This site sets a mixed chemical problem. Lysines and a histidine sit close to an aspartate, tyrosines and greasy side chains lie between them, and stretches of bare backbone ask for hydrogen bonds. A binder has to answer charge with charge, cover the nonpolar parts, and still reach the backbone. The target is a bacterial PilZ domain-containing protein, and the binder is an antibody Fv with a heavy chain (HC) and a light chain (LC).

The target sequence: MADSVDSMEKRRHQRRKVKITALLKMGIYLSGRGYAKDISLSGMCLVAPNLFKFIKQSQINDYLGAHIRIMFPSHALTVTGTLVRIDSAKGEGALAITNTSNDDAWQNICSG

The starting design, our first current lead: VH: EVKLQESGGGLVQPGGSLKLSCATSGFDFDDYVMYWVRQTPEKRLEWVAYITPDGDKKYYPDTVKGRFTISRDNAKNTLYLQMSRLKSEDTAMYYCARRRGLLGLDYWGQGTTVTVSS VL: DIVLTQSPSSLSASLGDTITITCHASQNVYNYLSWYQQKPGNIPKLLIYKATKLQTGVPSRFSGSGSGTGFTLTISSLQPEDIATYYCQQLYDEPITFGGGTKLEIK

A model of the two together, with the target as the first chain:
Amino acid sequence: MADSVDSMEKRRHQRRKVKITALLKMGIYLSGRGYAKDISLSGMCLVAPNLFKFIKQSQINDYLGAHIRIMFPSHALTVTGTLVRIDSAKGEGALAITNTSNDDAWQNICSG
Amino acid sequence: EVKLQESGGGLVQPGGSLKLSCATSGFDFDDYVMYWVRQTPEKRLEWVAYITPDGDKKYYPDTVKGRFTISRDNAKNTLYLQMSRLKSEDTAMYYCARRRGLLGLDYWGQGTTVTVSS
Amino acid sequence: DIVLTQSPSSLSASLGDTITITCHASQNVYNYLSWYQQKPGNIPKLLIYKATKLQTGVPSRFSGSGSGTGFTLTISSLQPEDIATYYCQQLYDEPITFGGGTKLEIK
């Protein structure tokens, strides 16, 4: 029973390496095209240099906790969550997922 | 100390033009999205324009689009609003404001009054 | 356009009271909601950003709550300097819009 619960929790956070085109929106200014480089049921890492490199190092903390919307056109899927890390030098951001437009589709994409 | 100071307001007839300036100091001006916001005589706050830090992208509501132009001179730490074809409903106190990330407008100028009256 | 409807439009309260002001958004703005204070004769001042976070220098008797479409500004232990009009603002989508304001008076 404890191993089963631990296995389910590990699978929820297990990252699958991908390269899926993403359209990102973070309020009125920060929208653009990028891709998800890894995904899990609970999160993803996004590569979008034109968006994340725009954020000055001194201002990164101003953006953490922001609600972010991700659209995956290839899957007709929208995922939303909270921005938890920004690496402006690499043009990357990490997202904790709070909602999807189709949970079954998201689970299938994460399983591969 | 962050300071923003607007100038260039005044009385103008309908159809006229006016150029507002906002002189800034105490911060790295070219790091910030800058706004014009106006407050009507009825005390409503209305967004008028904003411009990206490098000046590359400019945004307007439909109420002023085509009539107003926001611009910035980062070498002079100055924000501008060129207003054309002014209407009586453009009568307001015009503020410049600094946006910091997703914090909203954290510093505002003292405002300059524009009155459009025949 | 995202319409922000503030309630009440005005209120009168006693020193030491706790009051609440609401802001309803016609569409989901998530946590992209800010609150401003404008004292009589003064310029607007940022109080709350990201729906719940206090701007530096704002007294802790101010607090914000809510997400999505329903937001509340709470002022506890009301002080004389809290006489002002309070505005909410959304920064989620264009056009950027403000609420109509709530005028607070102290009896």

Numbering simply runs along each chain as shown, not by an antibody scheme. Everything here is computed: the structures are modelled, and a model's score for the interface, not a laboratory measurement, decides whether a mutant counts as better or worse.

In the starting design, HC-D31 pairs with target K56, HC-R100 with target D62, and LC-D93 with target K25. LC-Y32 lies against target M26, G27 and H67. Each mutant below changes the current lead, and a mutant predicted to be better takes its place.

Take HC-R100K with HC-G101N, neighbors in CDR-H3. R100 lies against target D62 and forms a salt bridge with it; G101 only grazes D62 and Y63. How does predicted affinity change?

Predicted affinity falls, so the lead stays. K100 keeps the salt bridge but loses the packing, while N101 gains hydrogen bonds to target Q59 and D62. The added contacts don't explain the loss, and the pair can't be separated here.

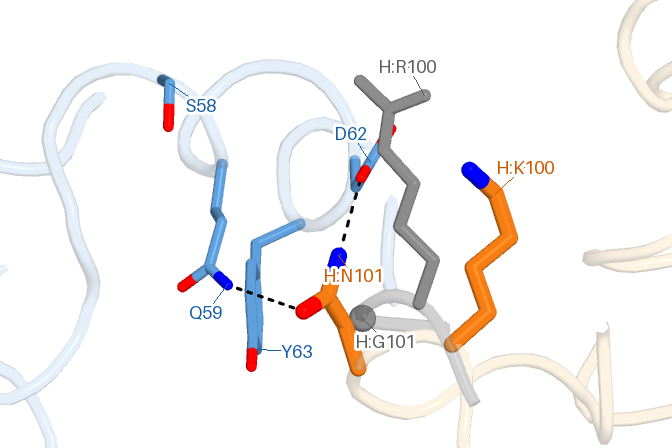
Close-up of HC-R100K and HC-G101N beside target S58, Q59, D62 and Y63, with old side chains gray, new ones orange and the target blue. Only one of the repeated predictions is pictured each time, with dashes for its possible hydrogen bonds; the text counts only contacts that most of the models share.

Next, HC-R99L and HC-L102V, also in CDR-H3. R99 hydrogen-bonds to target Y29 and lies along it; L102 covers target M26 and Y63. Is this mutant predicted to bind more or less avidly than the current lead?

More avidly, by the prediction, and it becomes the current lead. Yet L99 has no steady contact, V102 now meets target L30 and Y63, and LC-K50 loses a hydrogen bond to the backbone of D62. The contact list doesn't explain the gain, and either replacement could be behind it.

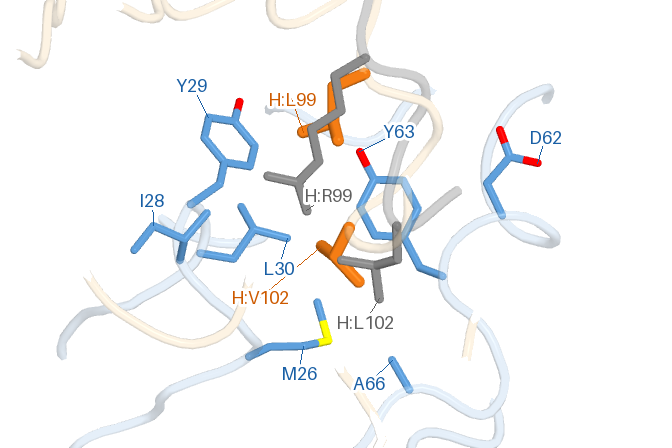
Close-up of HC-R99L and HC-L102V with target M26, I28, Y29, L30, D62, Y63 and A66.

Now three replacements: HC-Y32W in CDR-H1, LC-Y32G in CDR-L1 and LC-L91P in CDR-L3. HC-Y32 just brushes target Q59. LC-Y32 rests on target M26, G27 and H67 and hydrogen-bonds to the backbone of G27 and H67. LC-L91 shares a backbone-to-backbone hydrogen bond with target I28. Does the mutant bind more tightly, as modelled?

No; predicted binding is far weaker, and the lead is kept. The model finds no reliable pose, so there are no new contacts to read. One likely contributor is glycine, which has no side chain to replace the tyrosine's contacts, but the three changes are not separated.

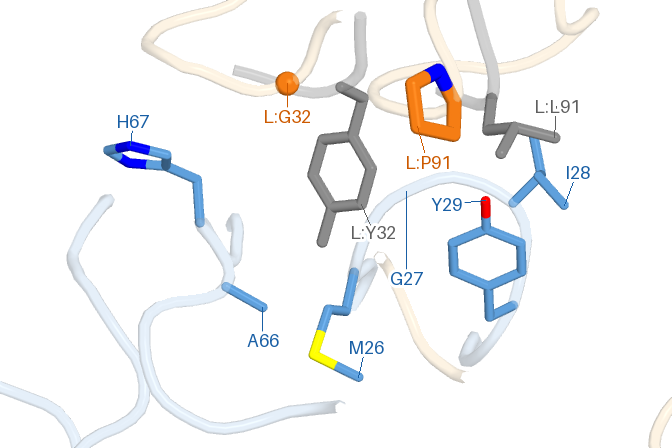
Close-up of LC-Y32G and LC-L91P with target M26, G27, I28, Y29, A66 and H67.

LC-L33F sits in CDR-L1, where L33 has no steady contact with the target. Up, down, or flat: predicted binding after this replacement?

Flat, and the lead is unchanged. F33 doesn't reach the target either, which probably explains the small effect. Elsewhere, HC-L103 gains contact with target A66, while LC-L91 loses its backbone hydrogen bond with I28.

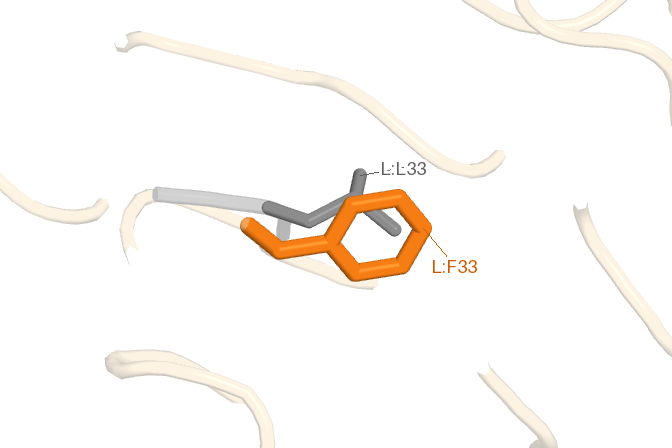
Close-up of LC-L33F, with no target residue near enough to be drawn.

Consider HC-D31Y in CDR-H1, HC-D54S in CDR-H2 and HC-G101D in CDR-H3. D31 touches target K56, forms a salt bridge with it, and makes a backbone hydrogen bond to target Q59. HC-D54 grazes target F54, and G101 grazes target D62 and Y63. Would this mutant be predicted to bind better or worse than the current lead?

Much worse, so the lead holds. No trustworthy pose emerges. Tyrosine can't supply the negative charge that D31 offers K56, which may be part of the trouble, though the blame can't be divided among the three.

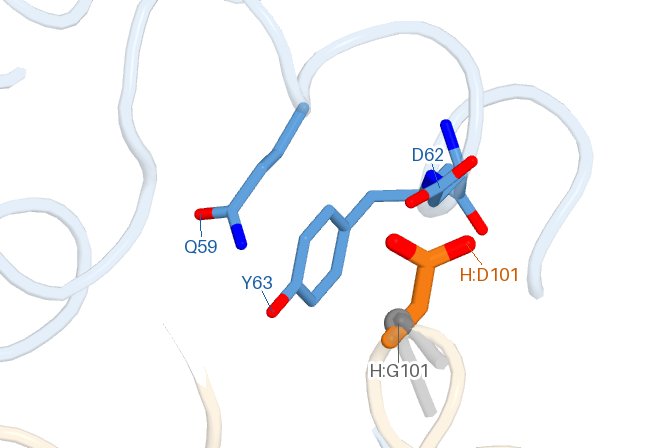
Close-up of HC-G101D, laid onto the earlier design's pose, with target Q59, D62 and Y63.

HC-P53L changes a CDR-H2 residue that makes no steady contact with the target. What happens to predicted affinity?

Predicted affinity holds steady, and the lead stays. L53 makes no steady contact either, so little change is unsurprising. HC-G101 does pick up a backbone hydrogen bond to target Y29, with no visible benefit.

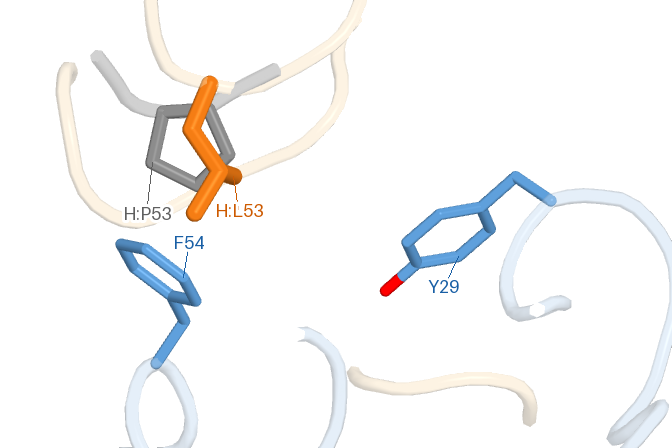
Close-up of HC-P53L with target Y29 and F54.

Another triple: HC-G101A, LC-Y30S in CDR-L1 and LC-Y92L in CDR-L3. G101 grazes target D62 and Y63, and LC-Y30 lies against target H67. LC-Y92 covers target K25 and gives it a backbone hydrogen bond. Is the mutant predicted to bind more or less avidly?

Far less avidly; the lead is retained. A101 now rests on D62 and Y63, S30 still touches H67, and HC-Y35 reaches target I28. L92, however, only skims K25, G27, I28 and R69. Losing the aromatic ring beside K25 is a plausible cause, but not an isolated one.

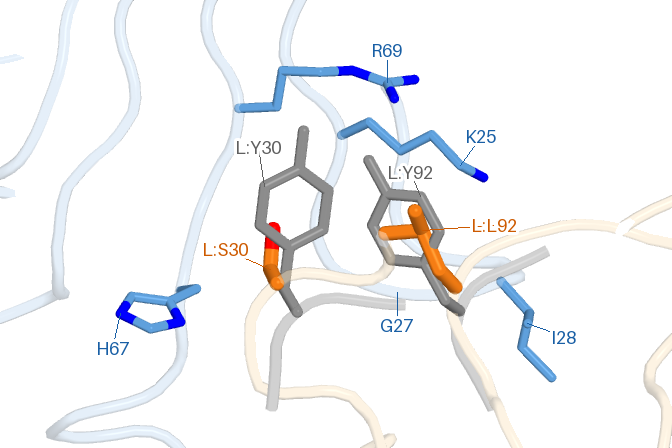
Close-up of LC-Y30S and LC-Y92L with target K25, G27, I28, H67 and R69.

HC-T52A is a single replacement in CDR-H2, where T52 lightly touches target Y29. Does it bind more tightly, as predicted?

No, predicted binding is essentially unchanged, and the lead stays. A52 sits a little more firmly against Y29. One small side chain replaces another, which probably accounts for the modest effect.

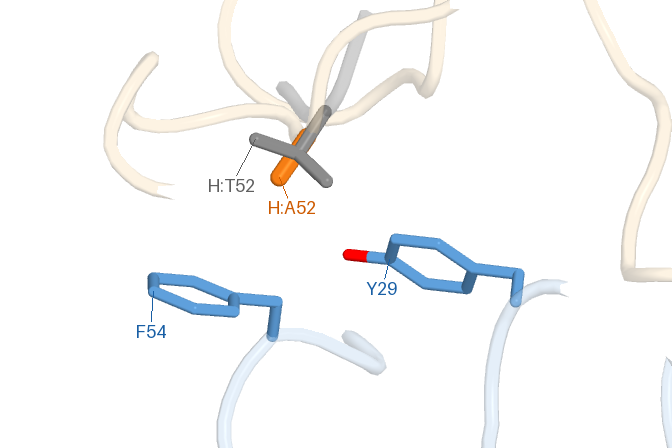
Close-up of HC-T52A with target Y29 and F54.

HC-G101Y comes with LC-Y32R and LC-Y92A. As before, G101 skims target D62 and Y63, LC-Y32 holds M26, G27 and H67, and LC-Y92 covers K25. Up, down, or flat for predicted binding?

Down, and steeply; the lead survives. The model offers no dependable pose. Alanine is too small to stand in for the tyrosine over K25, which may contribute, but all three changes arrive together.

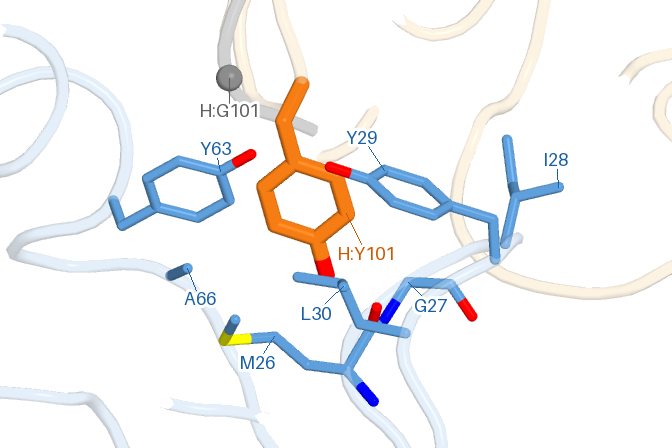
Close-up of HC-G101Y with target M26, G27, I28, Y29, L30, Y63 and A66.

HC-V102T acts on a CDR-H3 residue that touches target L30 and Y63. Would the mutant be predicted to bind better or worse?

Neither; it comes out about the same, and the lead is unchanged. T102 meets the same two residues. Valine and threonine are similar in size, which likely lets one stand in for the other.

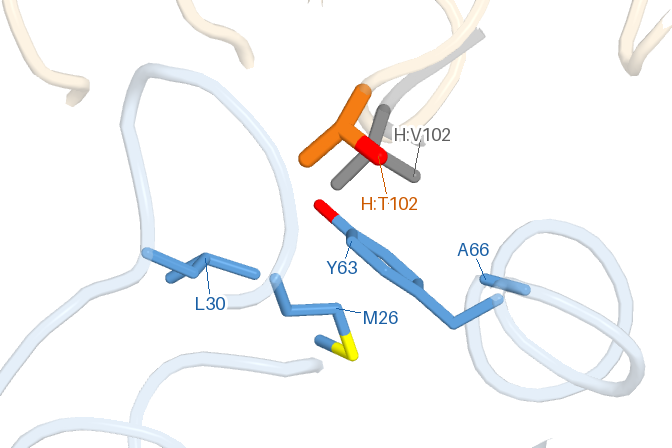
Close-up of HC-V102T with target M26, L30, Y63 and A66.

LC-Y30R and LC-Y92G alter two light-chain tyrosines, one over target H67 and the other over target K25. How does predicted affinity respond?

It falls sharply, and the lead stays. R30 still lies against H67, but G92 merely brushes I28, and the contacts with K25 are gone. LC-Y32 also loses M26 and its hydrogen bond to the backbone of G27, and HC-V102 loses L30, although HC-L103 gains D62. Glycine's missing side chain is a reasonable suspect.

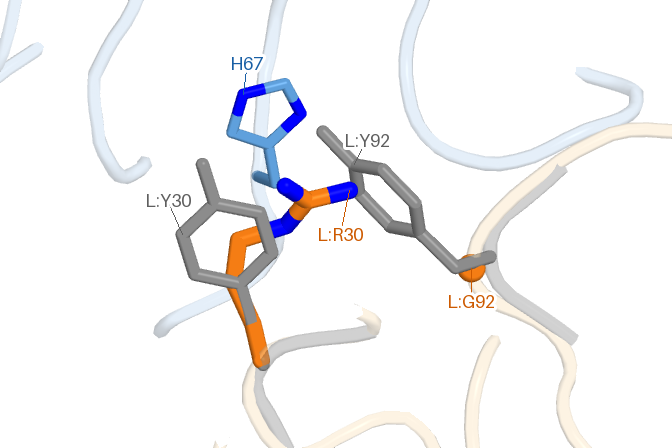
Close-up of LC-Y30R and LC-Y92G with target H67, the old binder laid onto the new pose.

HC-V33W enlarges a CDR-H1 residue that rests on target Y29. Is the mutant predicted to bind more or less avidly than the current lead?

More avidly, and it becomes the current lead. W33 now lies against target F54, joined there by HC-D54. HC-G101 gains a backbone hydrogen bond to Y29, and HC-V102 a backbone-to-backbone one with D62, though V102 loses L30. The larger aromatic surface probably helps, and this replacement stands alone.

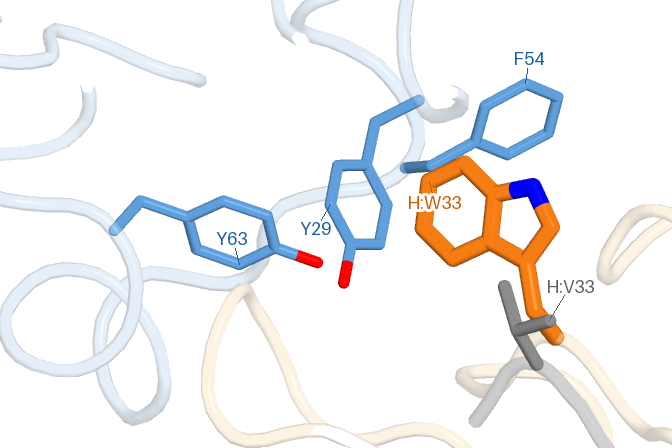
Close-up of HC-V33W with target Y29, F54 and Y63.

Now HC-D54F, HC-V102R and LC-D93Q. In this lead, HC-D54 forms a salt bridge with target K53 and touches F54. V102 contacts Y29, Y63 and A66 and keeps its backbone bond with D62. LC-D93 forms a salt bridge with K25. Does the mutant bind more tightly, by prediction?

No; predicted binding is far weaker, and the lead remains. The pose is unreliable. Two acids facing lysines are gone, a likely but unproven cause, since V102 changes as well.

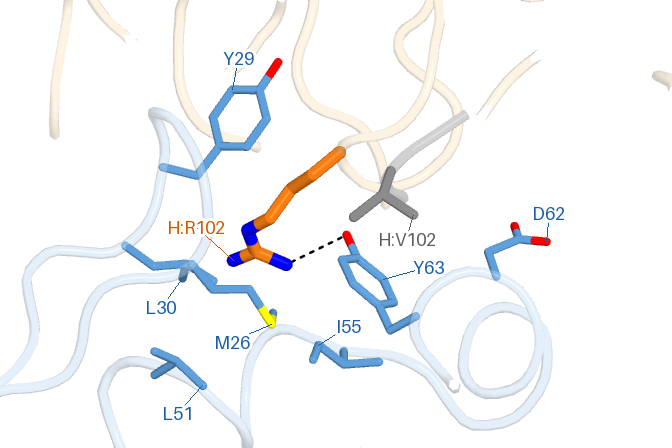
Close-up of HC-V102R with target M26, Y29, L30, L51, I55, D62 and Y63.

HC-G101N returns, this time alone. G101 now makes a backbone hydrogen bond to target Y29. Up, down, or flat for predicted binding?

Down, so the lead stays. N101 touches Q59, D62 and Y63 and hydrogen-bonds to the last two, and LC-K50 regains the backbone of D62. But G101's bond to Y29 disappears, HC-P53 and HC-D54 leave F54, and HC-R100 no longer lies against D62. The side chain's new bonds apparently don't repay those losses.

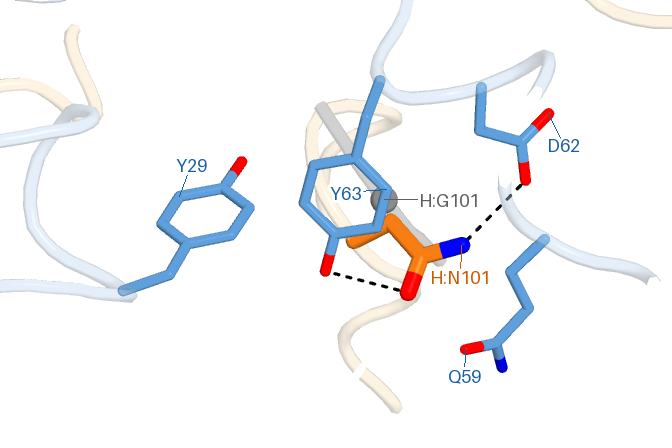
Close-up of HC-G101N with target Y29, Q59, D62 and Y63.

Three heavy-chain replacements come next: W33D, P53D and L103N. W33 and P53 both lie against target F54, and L103 against target D62. Would this mutant be predicted to bind better or worse?

Better, and it becomes the current lead. D33 has no steady contact, D53 forms a salt bridge with K56, and N103 hydrogen-bonds to the backbone of D62. HC-Y50 and HC-Y59 rest on Y29, and LC-Y30 reaches T80. In exchange, HC-D31 loses its salt bridge with K56, Y50 leaves I28, and HC-D54 leaves F54. The new charge pair at K56 may help, but the credit is shared.

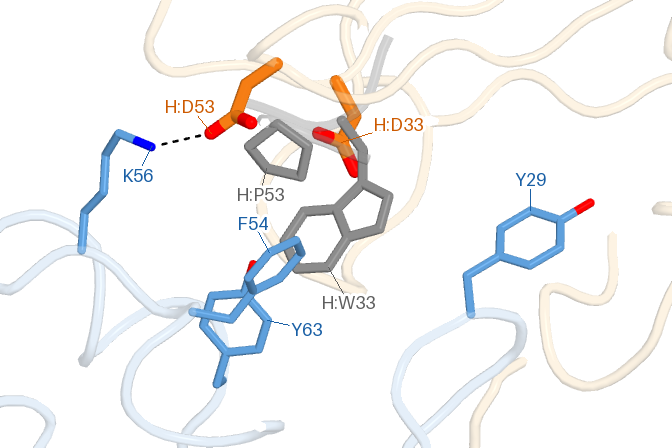
Close-up of HC-W33D and HC-P53D with target Y29, F54, K56 and Y63.

HC-Y32F is paired with LC-N31T. HC-Y32 skims target Q59, while LC-N31 touches H67 and hydrogen-bonds to the backbone of G65 and H67. How does predicted affinity change?

Predicted affinity falls, and the lead stands. F32 skims Q59 just as before, but T31 only brushes H67, its hydrogen bonds are gone, and LC-K50 loses contact with G65. The lost polar contacts at LC-31 are the likelier cause, though the two changes were made together.

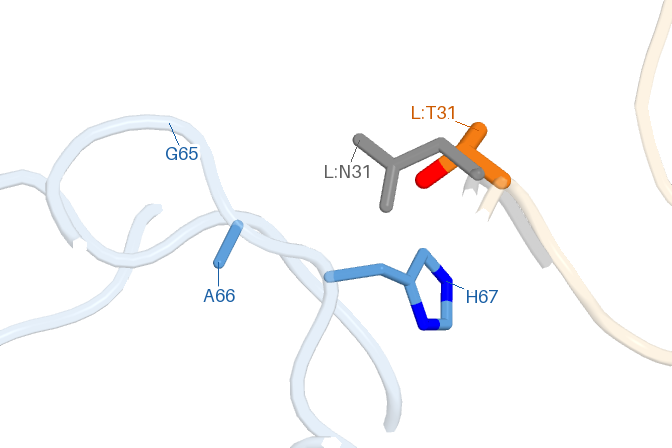
Close-up of LC-N31T with target G65, A66 and H67.

The best design overall is therefore the mutant with HC-W33D, HC-P53D and HC-L103N, built on the earlier gains. Its predicted binding is far better than the starting design's, and its modelled interface is confident. Whether it binds in reality is unknown.

The final design: VH: EVKLQESGGGLVQPGGSLKLSCATSGFDFDDYDMYWVRQTPEKRLEWVAYITDDGDKKYYPDTVKGRFTISRDNAKNTLYLQMSRLKSEDTAMYYCARLRGVNGLDYWGQGTTVTVSS VL: DIVLTQSPSSLSASLGDTITITCHASQNVYNYLSWYQQKPGNIPKLLIYKATKLQTGVPSRFSGSGSGTGFTLTISSLQPEDIATYYCQQLYDEPITFGGGTKLEIK

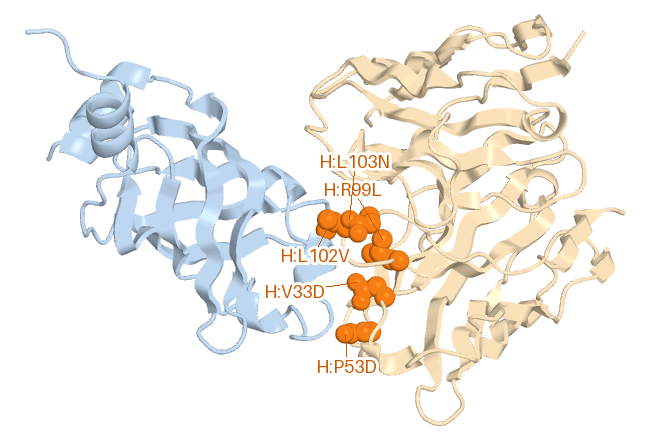
The whole final complex, target pale blue and binder pale orange, with side chains that differ from the start shown as orange spheres.

What does this target want from a binder? At K25, the predictions favor keeping LC-Y92 and LC-D93, an aromatic ring and a negative charge. Leucine, alanine and glycine at LC-92 all came with large losses, though always alongside other changes. Around M26, G27 and H67, they favor an aromatic at LC-32 that can also hydrogen-bond to backbone, and a polar asparagine at LC-31; neither was tested alone.

On the heavy chain, they favor an acid near K56, from D31 or D53, and a positive charge at R100 facing D62. They also favor glycine at HC-101: asparagine alone is predicted to weaken binding, and every other replacement there appeared in a losing combination. HC-102 accepts a small valine or threonine, while arginine there came with a large loss in a triple change.

HC-33 is a caution against simple rules. Tryptophan improves on valine by itself, yet aspartate arrives with a further gain when positions 53 and 103 change too. Extra contacts alone are a poor guide here. The predictions favor matching charges, keeping the light-chain tyrosines, and leaving HC-101 without a side chain.